An Antibody Fv and a c-Type Cytochrome from Pseudomonadota

Target, a c-type cytochrome from Pseudomonadota: MAKSFAPLLGVTALLCLPALADQDPTARGQALFTGEATPACAICHTLAAAGTSGQIGPNLDELGPTADMVRNAVSRGVGVMPAYADALSSDDIEALVTFVTDATGGD

Starting antibody (H: heavy chain, L: light chain, each numbered sequentially as shown): VH: QVQLQQSGAELARPGASVKLSCKATGYTFTDHAIQWVKQRPGQGMEWIGAIIPELDYTRYTQKFKGKATLTADKSSSTAFMQLRSLASEDSAVYYCARDASGRGFDGFAYWGQGTTLTVSS VL: QAVVTQESALTTSPGETVTLTCRSSTGAEDVLLLANWVQEKPDHLFTGLIGGTSNRTPGVPARFSGSLIGDKAALTITGAQTEDEAIYFCALAYSDLWVFGGGTKLTVL

Predicted complex (target, then binder):
């Protein structure tokens, strides 16, 4: 989403809504989960809310991870799971945390 | 039927390198990680690391970074571990293992028969 | 750093129920959620029994079950048999690695 920061007030201002893309951490987390993280979480994990069926890692609906579990696993890895702290910002990691915990009912 | 068939026993001199293999049959190789474990008599079990063939992604414990290199050949469904700069403490039985369900958290369900490495001066 | 602690040895008899335990030195309970139990029989014959704390590997006899008991992962053998004499390892998943316990030698007399 390469959006200019120009205002959308007026004809060209229709292109300037940059803050709206950043207001939904669940949407950002879903985008990271399904494709924008490298590797995508979807390749390894099943999560019904994302429509994914990866089998290399745990089924997240069954695991029901807490926010701290998701944050720690994504940041530092766990077992065979990749660590993402060098590739994702802390805001991106929190977006994944929010998406997964909202989707699975975790804390 | 899941099988992990490992290469035969190795005898090496200090300073040499060896490449161990783990051929997987009975499942889709790219659906699972392969994990590697070292066992020395009286020393228990040490996790060396893992490879995810679908991603060509590897993880190692700190102790084995620089010692072990994990690779996989998808076309032959074979995982490899190279050990370099061999020393007497590298004498051990080395295992590959796979999870039961592809979920990662049952990661040591199926085991190879082990490869015995002896490093003698 | 992290140490996974198991009983060094246990003795039981055929038909008895025996429980093996596995504890993390860090006290973190989330590492127990991924607990694996592995059986080693003579000649380096390894069989995975339990993963994900309680998920039995297909083909493993139903007398083997996994659970959490307090701050420990547990492997319970309900109605032990003479062929269950083996060494049992627990493995726990930490942030960067798997750590194995020292193994419990189970004797069935």
């Amino acid at each position: 989403m390469a959006k200019s920061f120009a205002p959308l007030l007026g004809v060209t201002a229709l292109l300037c809504l940059p803050a709206l893309a950043d207001q939904d951490p669940t949407a950002r987390g879903q985008a990271l989960f399904t494709g924008e993280a490298t590797p995508a979480c979807a390749i390894c994990h099943t999560l019904a809310a994302a429509g994914t069926s990866g089998q290399i890692g745990p089924n997240l609906d069954e695991l029901g991870p807490t926010a701290d579990m998701v944050r720690n696993a994504v940041s530092r890895g766990v077992g065979v799971m990749p660590a993402y702290a060098d590739a994702l910002s802390s805001d991106d990691i929190e977006a994944l945390v929010t998406f997964v915990t909202d989707a699975t009912g975790g804390d | 039927q899941v099988q992990l068939q490992q290469s035969g026993a190795e005898l090496a001199r200090p300073g040499a390198s060896v490449k161990l293999s783990c051929k997987a049959t009975g499942y889709t190789f790219t659906d699972h990680a392969i994990q590697w474990v070292k066992q020395r008599p009286g020393q228990g079990m040490e996790w060396i690391g893992a490879i995810i063939p679908e991603l060509d992604y590897t993880r190692y414990t700190q102790k084995f970074k620089g010692k072990a290199t994990l690779t996989a050949d998808k076309s032959s469904s074979t995982a490899f571990m190279q050990l370099r700069s061999l020393a007497s403490e590298d004498s051990a039985v080395y295992y590959c293992a796979r999870d039961a369900s592809g979920r990662g958290f049952d990661g040591f369900a199926y085991w190879g028969q082990g490869t015995t490495l002896t490093v003698s001066s | 750093q992290a140490v996974v602690t198991q009983e060094s040895a246990l003795t039981t008899s055929p038909g008895e129920t025996v429980t093996l335990t596995c504890r993390s030195s860090t006290g973190a309970e989330d590492v127990l959620l991924l607990a694996n139990w592995v059986q080693e029989k003579p000649d380096h014959l390894f069989t995975g029994l339990i993963g994900g704390t309680s998920n039995r590997t297909p083909g493993v006899p139903a007398r083997f079950s996994g659970s959490l008991i307090g701050d420990k992962a547990a492997l319970t053998i309900t109605g032990a048999q003479t062929e269950d004499e083996a060494i049992y390892f627990c493995a726990l998943a930490y942030s960067d690695l798997w750590v194995f316990g020292g193994g419990t030698k189970l004797t069935v007399l």

All structures and binding outcomes described here are computed estimates, not measurements, and would need experimental confirmation.

1. Entry for aspartate L:30 to tyrosine (CDR-L1) with leucine L:97 to isoleucine (CDR-L3): relative to the parent sequence, predicted binding persisted essentially unchanged, and the parent was retained. L:Asp30 had made only light contact with target Met69; L:Tyr30 touched Met69 and Asn72 just as lightly. At position 97, both side chains grazed target Gly79. Isoleucine is close to leucine in size and polarity, and neither site gained a firm contact, which probably accounts for the small effect.

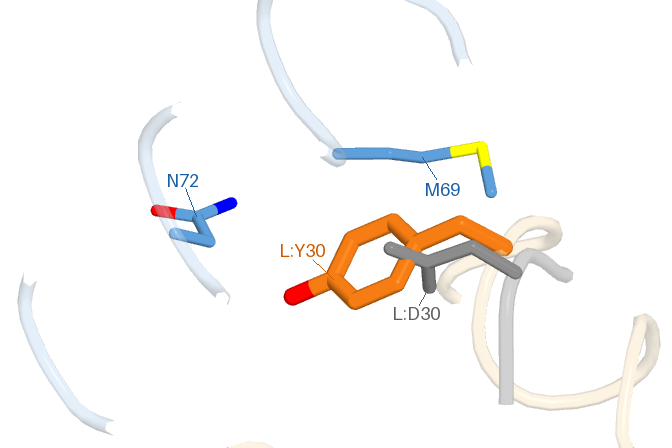
Aspartate L:30 to tyrosine near target Met69 and Asn72, with the old side chain in gray, the new one in orange and the target's residues in blue. Each close-up shows one of several predicted models, with close polar atoms joined by dashes; the text counts only contacts that most of the models share.

2. The second design combined histidine H:32 to phenylalanine (CDR-H1) with tyrosine H:57 to leucine (CDR-H2). The predicted binding outlook was neutral, and the parent sequence stayed as it was. H:His32 had brushed target Ile56, whereas H:Phe32 lay against target Gln55. H:Tyr57 had rested on target Pro82, and H:Leu57 did the same. A plausible reading is that Pro82 offers a nonpolar surface that either an aromatic or an aliphatic side chain can cover.

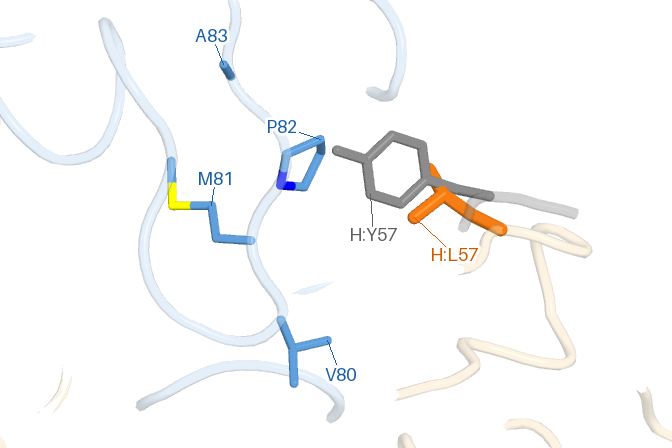
Tyrosine H:57 to leucine, shown with target Val80, Met81, Pro82 and Ala83.

3. Arginine H:59 to glutamine (CDR-H2) was paired with tyrosine L:94 to methionine (CDR-L3). The computed ranking placed this design below the parent sequence, which was kept. The side chain of H:Arg59 had hydrogen-bonded to the backbone of target Gly79 and Met81 while covering Val80; L:Tyr94 had shared a backbone-to-backbone hydrogen bond with Gly79. The new complex was not modelled reliably enough to read replacement contacts. Glutamine is polar but shorter than arginine and uncharged, so it may not have substituted fully; the share due to L:Met94 is unknown.

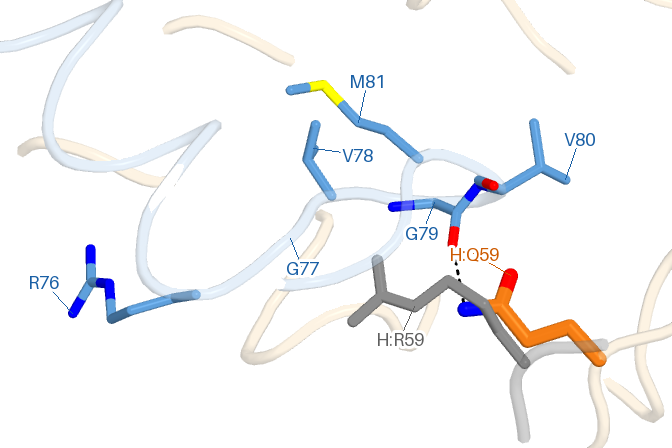
Arginine H:59 to glutamine, shown with target residues Arg76 to Met81.

4. Next came arginine H:59 to tryptophan together with arginine H:103 to tryptophan (CDR-H3). Predicted affinity following these replacements turned out far lower, and the parent sequence was unchanged. H:Arg59 had held the backbone of target Gly79 and Met81, while H:Arg103 had only skimmed Pro58, Asn59 and Glu62. No dependable placement emerged for either tryptophan. Tryptophan is bulky and lacks arginine's charge, a likely handicap at position 59, although the pair cannot be separated.

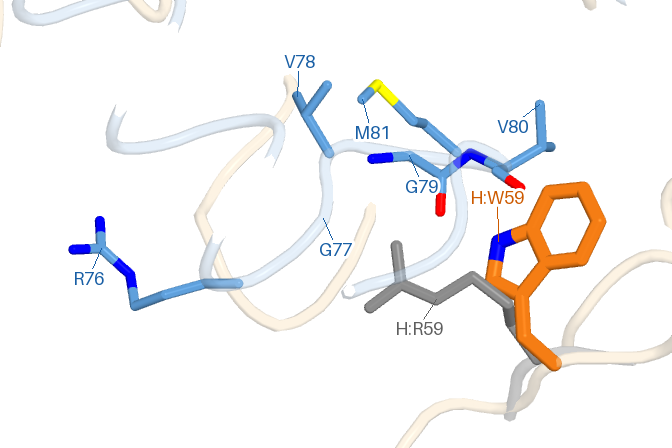
Arginine H:59 to tryptophan near target residues Arg76 to Met81, with the variant laid onto the earlier design's pose.

5. This design carried arginine H:59 to leucine and glycine H:104 to tyrosine (CDR-H3). In the modelled complex it was expected to bind less favorably than the parent sequence, which was retained. The hydrogen bonds from the H:Arg59 side chain to the backbone of target Gly79 and Met81 were again at stake; H:Gly104 had made slight contact with Gly57 and Pro58. The new contacts could not be placed with confidence. Leucine cannot form side-chain hydrogen bonds, a probable cost, but tyrosine's added bulk at 104 could also have contributed.

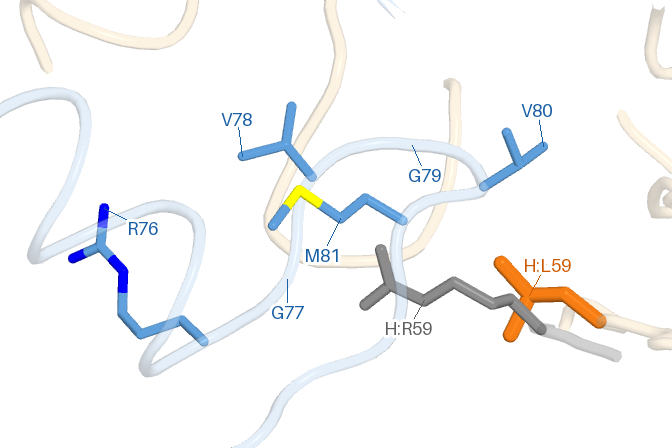
Arginine H:59 to leucine in the design that also carried H:Tyr104, shown with target residues Arg76 to Met81.

6. Arginine H:59 to leucine was then made alone. The outcome, in computed terms, was worse than the parent sequence, which remained in place. With H:Gly104 untouched, the decline could be assigned to position 59. H:Arg59 had combined hydrogen bonds to the backbone of target Gly79 and Met81 with packing against Val80; the model gave no trustworthy position for H:Leu59. Leucine keeps a nonpolar surface but loses the polar, charged end, suggesting that covering Val80 was not enough by itself.

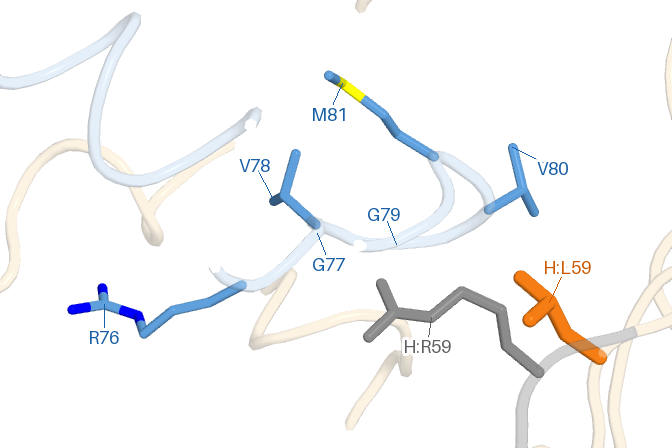
Arginine H:59 to leucine as a single replacement, shown with target residues Arg76 to Met81.

7. Entry for aspartate H:99 to tyrosine with phenylalanine H:105 to arginine, both in CDR-H3: relative to the parent sequence, predicted binding was about the same, and neither replacement was carried forward. H:Asp99 had lightly touched target Gln55 and Ile56; H:Tyr99 touched only Ile56. H:Phe105 had rested on Pro58, a contact that H:Arg105 did not steadily replace. Elsewhere, the backbone of H:Arg103 gained a hydrogen bond to target Glu62. That gain may have offset the lost nonpolar contact.

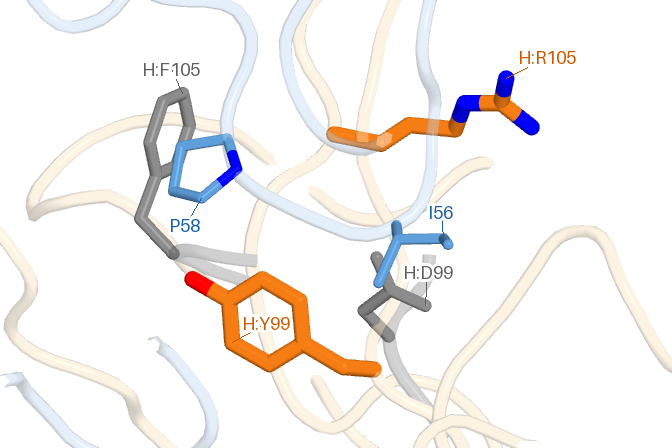
Phenylalanine H:105 to arginine and aspartate H:99 to tyrosine near target Ile56 and Pro58, with the old binder laid onto the new pose.

8. Aspartate H:99 to arginine was made as a single replacement. The binding outlook was predicted to be positive, better than the parent sequence, and H:Arg99 was carried forward. Where H:Asp99 had only brushed target Gln55 and Ile56, the arginine side chain hydrogen-bonded to the backbone of Gln55 and lay against Gly57. H:His32 also came to rest on Gln55, and H:Arg103 on Glu62. Arginine's greater length and hydrogen-bonding capacity probably let it engage a surface that the short aspartate scarcely used.

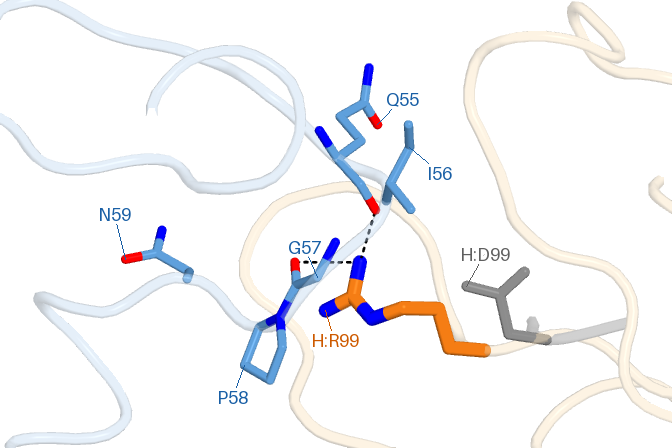
Aspartate H:99 to arginine, shown with target Gln55, Ile56, Gly57, Pro58 and Asn59.

9. Glutamine H:35 to tryptophan (CDR-H1) was joined with aspartate L:30 to isoleucine. The computed ranking placed the design far below the parent sequence, which was kept. H:Gln35 had packed against target Val80, and L:Asp30 had lightly touched Met69 and Asn72. Neither new side chain could be located reliably. Tryptophan is much larger than glutamine and may have been hard to accommodate beside Val80, but the pair leaves its individual effect unresolved.

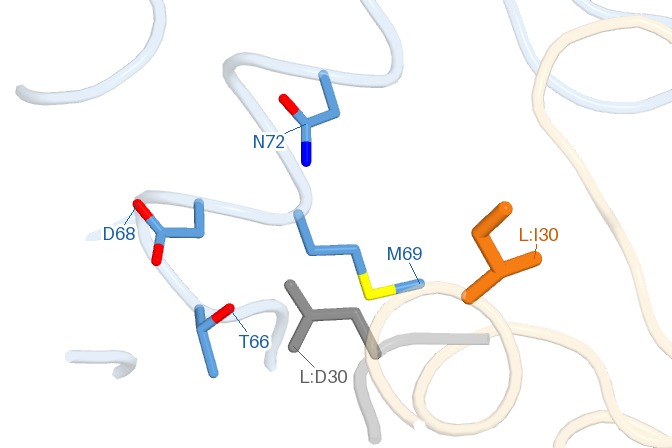
Aspartate L:30 to isoleucine near target Thr66, Asp68, Met69 and Asn72, with the variant laid onto the earlier design's pose.

10. Isoleucine H:52 to leucine (CDR-H2) accompanied leucine L:33 to tryptophan (CDR-L1). Predicted affinity turned out far lower, and the parent sequence stood. H:Ile52 had filled space against target Ile56 and Val80, while L:Leu33 had covered Met69. The resulting arrangement was too uncertain to assign new contacts. The larger tryptophan may have fitted poorly, but the leucine at 52 cannot be cleared, since it differs from isoleucine in shape if not in polarity.

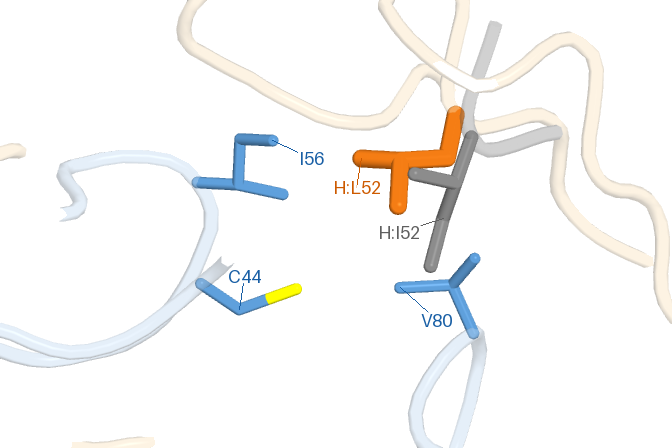
Isoleucine H:52 to leucine, shown with target Cys44, Ile56 and Val80.

11. Isoleucine H:52 to arginine was made alone. In the modelled complex this design was predicted to bind far less favorably than the parent sequence, which was retained. The original isoleucine had lain between target Ile56 and Val80, both nonpolar. No reliable position was found for H:Arg52. Placing a long, charged side chain against these two hydrophobic residues was probably unfavorable, and here the loss belonged to position 52 alone.

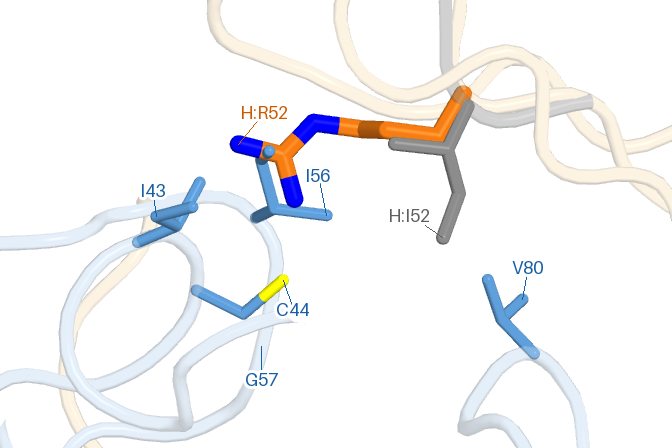
Isoleucine H:52 to arginine near target Ile43, Cys44, Ile56, Gly57 and Val80, with the variant laid onto the earlier design's pose.

12. Two CDR-H3 replacements followed: arginine H:99 to leucine and arginine H:103 to serine. The computed result was worse than the parent sequence, which did not change. H:Arg99 had hydrogen-bonded to the backbone of target Gln55 and rested on Gly57; H:Leu99 held no stable contact. H:Arg103 had lain against Glu62, and H:Ser103 did not keep that contact. H:Gln35 also lost Val80. Leucine's inability to form side-chain hydrogen bonds offers a likely partial explanation, though the two changes were not separated.

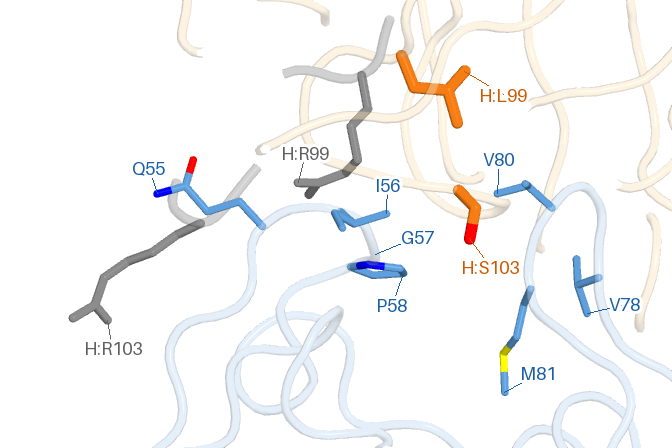
Arginine H:99 to leucine and arginine H:103 to serine, shown with target Gln55 to Pro58, Val78, Val80 and Met81.

13. Entry for aspartate L:30 to arginine with tyrosine L:94 to leucine: relative to the parent sequence, predicted binding deteriorated, and both replacements were set aside. L:Asp30 had only touched target Met69 and Asn72, whereas L:Arg30 formed a salt bridge with Asp68, as expected for opposite charges. L:Tyr94, however, had shared a backbone-to-backbone hydrogen bond with Gly79, and L:Leu94 made no lasting contact. The new salt bridge apparently did not compensate for losses elsewhere.

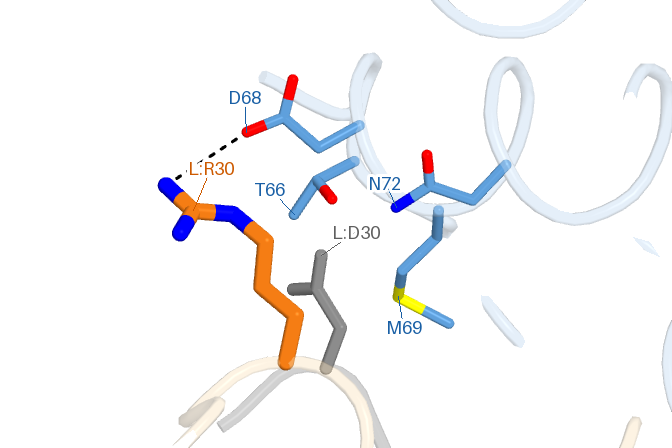
Aspartate L:30 to arginine, shown with target Thr66, Asp68, Met69 and Asn72.

14. Arginine H:103 to serine was combined with aspartate L:96 to glycine (CDR-L3). The predicted outlook was strongly positive, far better than the parent sequence, and both replacements were carried forward. H:Ser103 lay against target Glu62 and Leu63. L:Asp96 had barely met Gly77, while L:Gly96 formed a backbone-to-backbone hydrogen bond with Gly79. H:Gly102 gained a similar bond with Asn59, H:Arg99 reached Pro58 and H:Phe105 reached Met69. Contacts from H:His32 to Gln55, H:Gln35 to Val80 and L:Ser95 to Arg76 were lost. The smaller side chains may have allowed closer backbone approach, but their separate shares are unknown.

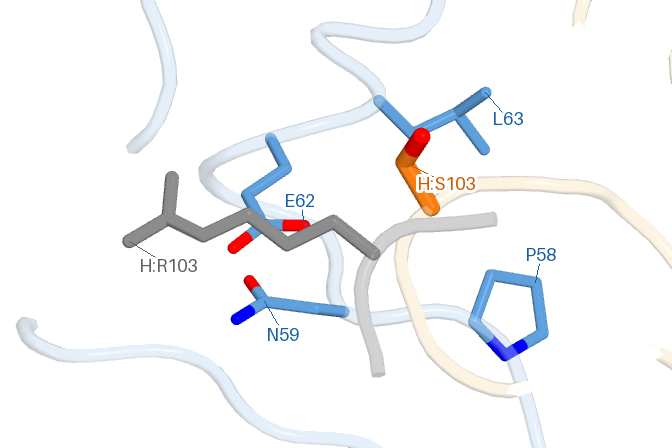
Arginine H:103 to serine near target Pro58, Asn59, Glu62 and Leu63, with the old binder laid onto the new pose.

15. This design joined glutamate H:54 to leucine (CDR-H2) with glycine H:107 to serine (CDR-H3). The computed ranking placed it above the parent sequence, and both replacements were carried forward. H:Glu54 had only grazed target Ile56; H:Leu54 packed firmly against it. Position 107 had no steady target contact before or after. H:His32 regained Gln55, although H:Gly102 lost its bond with Asn59, H:Ser103 its packing on Glu62 and H:Phe105 its packing on Pro58. Exchanging a charged side chain for a nonpolar one beside isoleucine is the likeliest source of benefit, without excluding a contribution from H:Ser107.

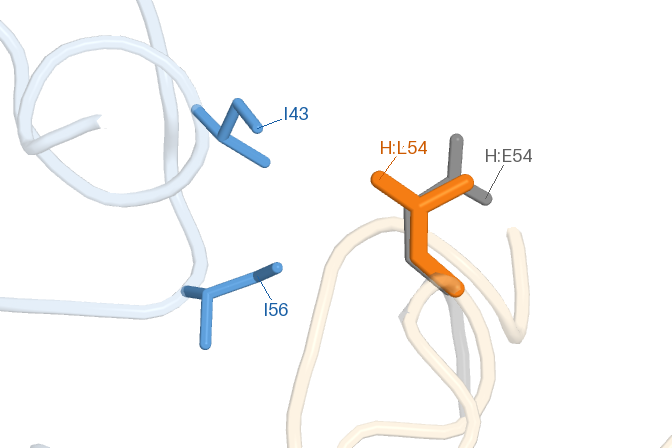
Glutamate H:54 to leucine, shown with target Ile43 and Ile56.

16. Isoleucine H:52 to glutamate was paired with serine H:103 to tyrosine. Predicted affinity turned out far lower, and the parent sequence was kept. H:Ile52 had again been packed against target Ile56 and Val80, and H:Ser103 had shared a backbone-to-backbone hydrogen bond with Asn59. The model did not resolve either new side chain dependably. A negative charge facing two nonpolar residues was probably costly, though the bulkier tyrosine may also have disturbed CDR-H3.

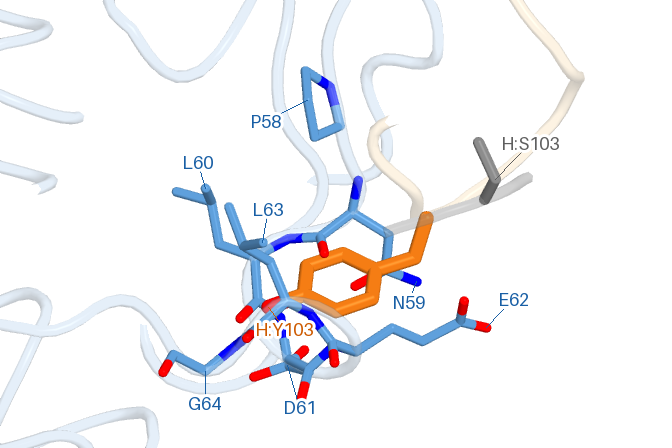
Serine H:103 to tyrosine near target residues Pro58 to Gly64, with the variant laid onto the earlier design's pose.

17. Arginine H:99 to aspartate came with phenylalanine H:105 to tyrosine. In the modelled complex the design was expected to bind far less favorably than the parent sequence, which was retained. H:Arg99 had hydrogen-bonded to the backbone of target Gln55 and Gly57 and covered Gly57 and Pro58; H:Asp99 merely skimmed Gln55 and Ile56. H:Tyr105 did pack against Pro58 and Leu63, but H:His32 lost Gln55. The shorter, oppositely charged aspartate probably could not replace arginine's reach, whatever tyrosine added.

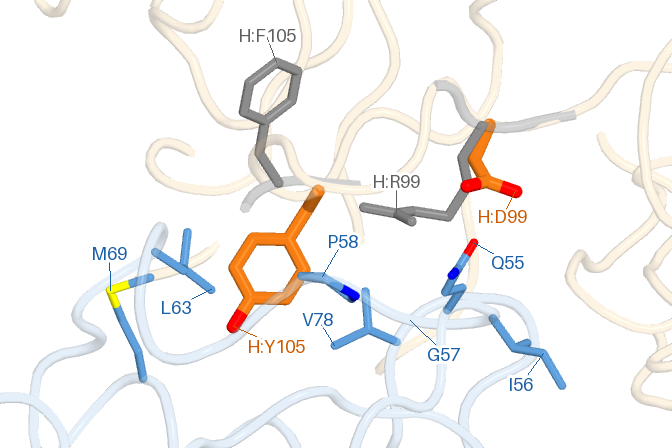
Arginine H:99 to aspartate and phenylalanine H:105 to tyrosine, shown with target Gln55 to Pro58, Leu63, Met69 and Val78.

18. Tryptophan L:98 to lysine (CDR-L3) was made alone. The computed outcome was worse than the parent sequence, which remained unchanged. L:Trp98 had covered target Val78 and Gly79; L:Lys98 kept only Gly79. L:Leu34 also lost Val78, while H:Gln35 regained Val80. Lysine lacks tryptophan's broad aromatic surface and carries a charge, which probably suited nonpolar Val78 poorly.

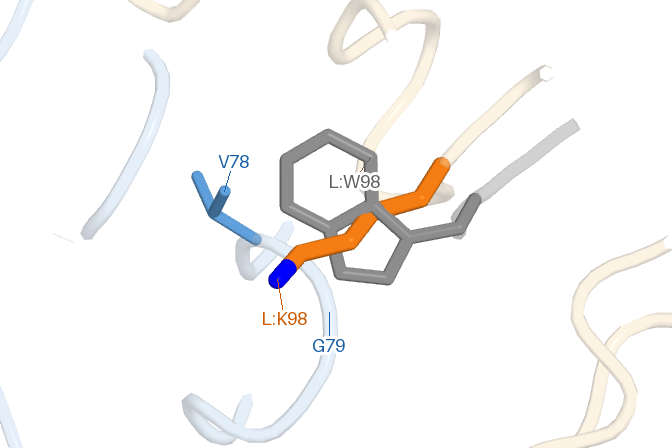
Tryptophan L:98 to lysine, shown with target Val78 and Gly79.

The best predicted sequence was therefore that of design 15, computed to bind far better than the starting antibody. It differed by H:Leu54, H:Arg99, H:Ser103, H:Ser107 and L:Gly96.

Final sequence: VH: QVQLQQSGAELARPGASVKLSCKATGYTFTDHAIQWVKQRPGQGMEWIGAIIPLLDYTRYTQKFKGKATLTADKSSSTAFMQLRSLASEDSAVYYCARRASGSGFDSFAYWGQGTTLTVSS VL: QAVVTQESALTTSPGETVTLTCRSSTGAEDVLLLANWVQEKPDHLFTGLIGGTSNRTPGVPARFSGSLIGDKAALTITGAQTEDEAIYFCALAYSGLWVFGGGTKLTVL

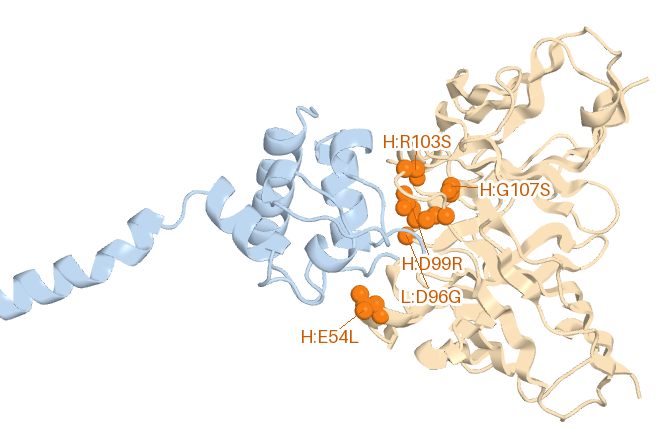
The whole final complex, with the target in pale blue, the binder in pale orange and the side chains that differ from the start as orange spheres.

The predictions favor a binder that matches two kinds of surface on this target. Around Ile56 and Val80 they favor nonpolar side chains: isoleucine at H:52, where arginine alone was strongly unfavorable, and probably leucine at H:54. Charge at these positions is best avoided. Along the exposed backbone, they favor arginine at H:59 for Gly79 and Met81, since leucine alone weakened predicted binding, and arginine at H:99 for Gln55 and Gly57, since it improved on aspartate by itself.

On the light chain, tryptophan at L:98 is favored over lysine for covering Val78 and Gly79. Glycine at L:96 and serine at H:103 look promising together, but serine also appeared in a weaker design beside H:Leu99, so its own value remains open. Replacements of L:Tyr94 occurred only in weaker pairs and call for caution. Position H:57 seems tolerant of tyrosine or leucine against Pro82. Finally, a new contact is not sufficient in itself: the salt bridge from L:Arg30 to Asp68 appeared in a design predicted to be worse overall.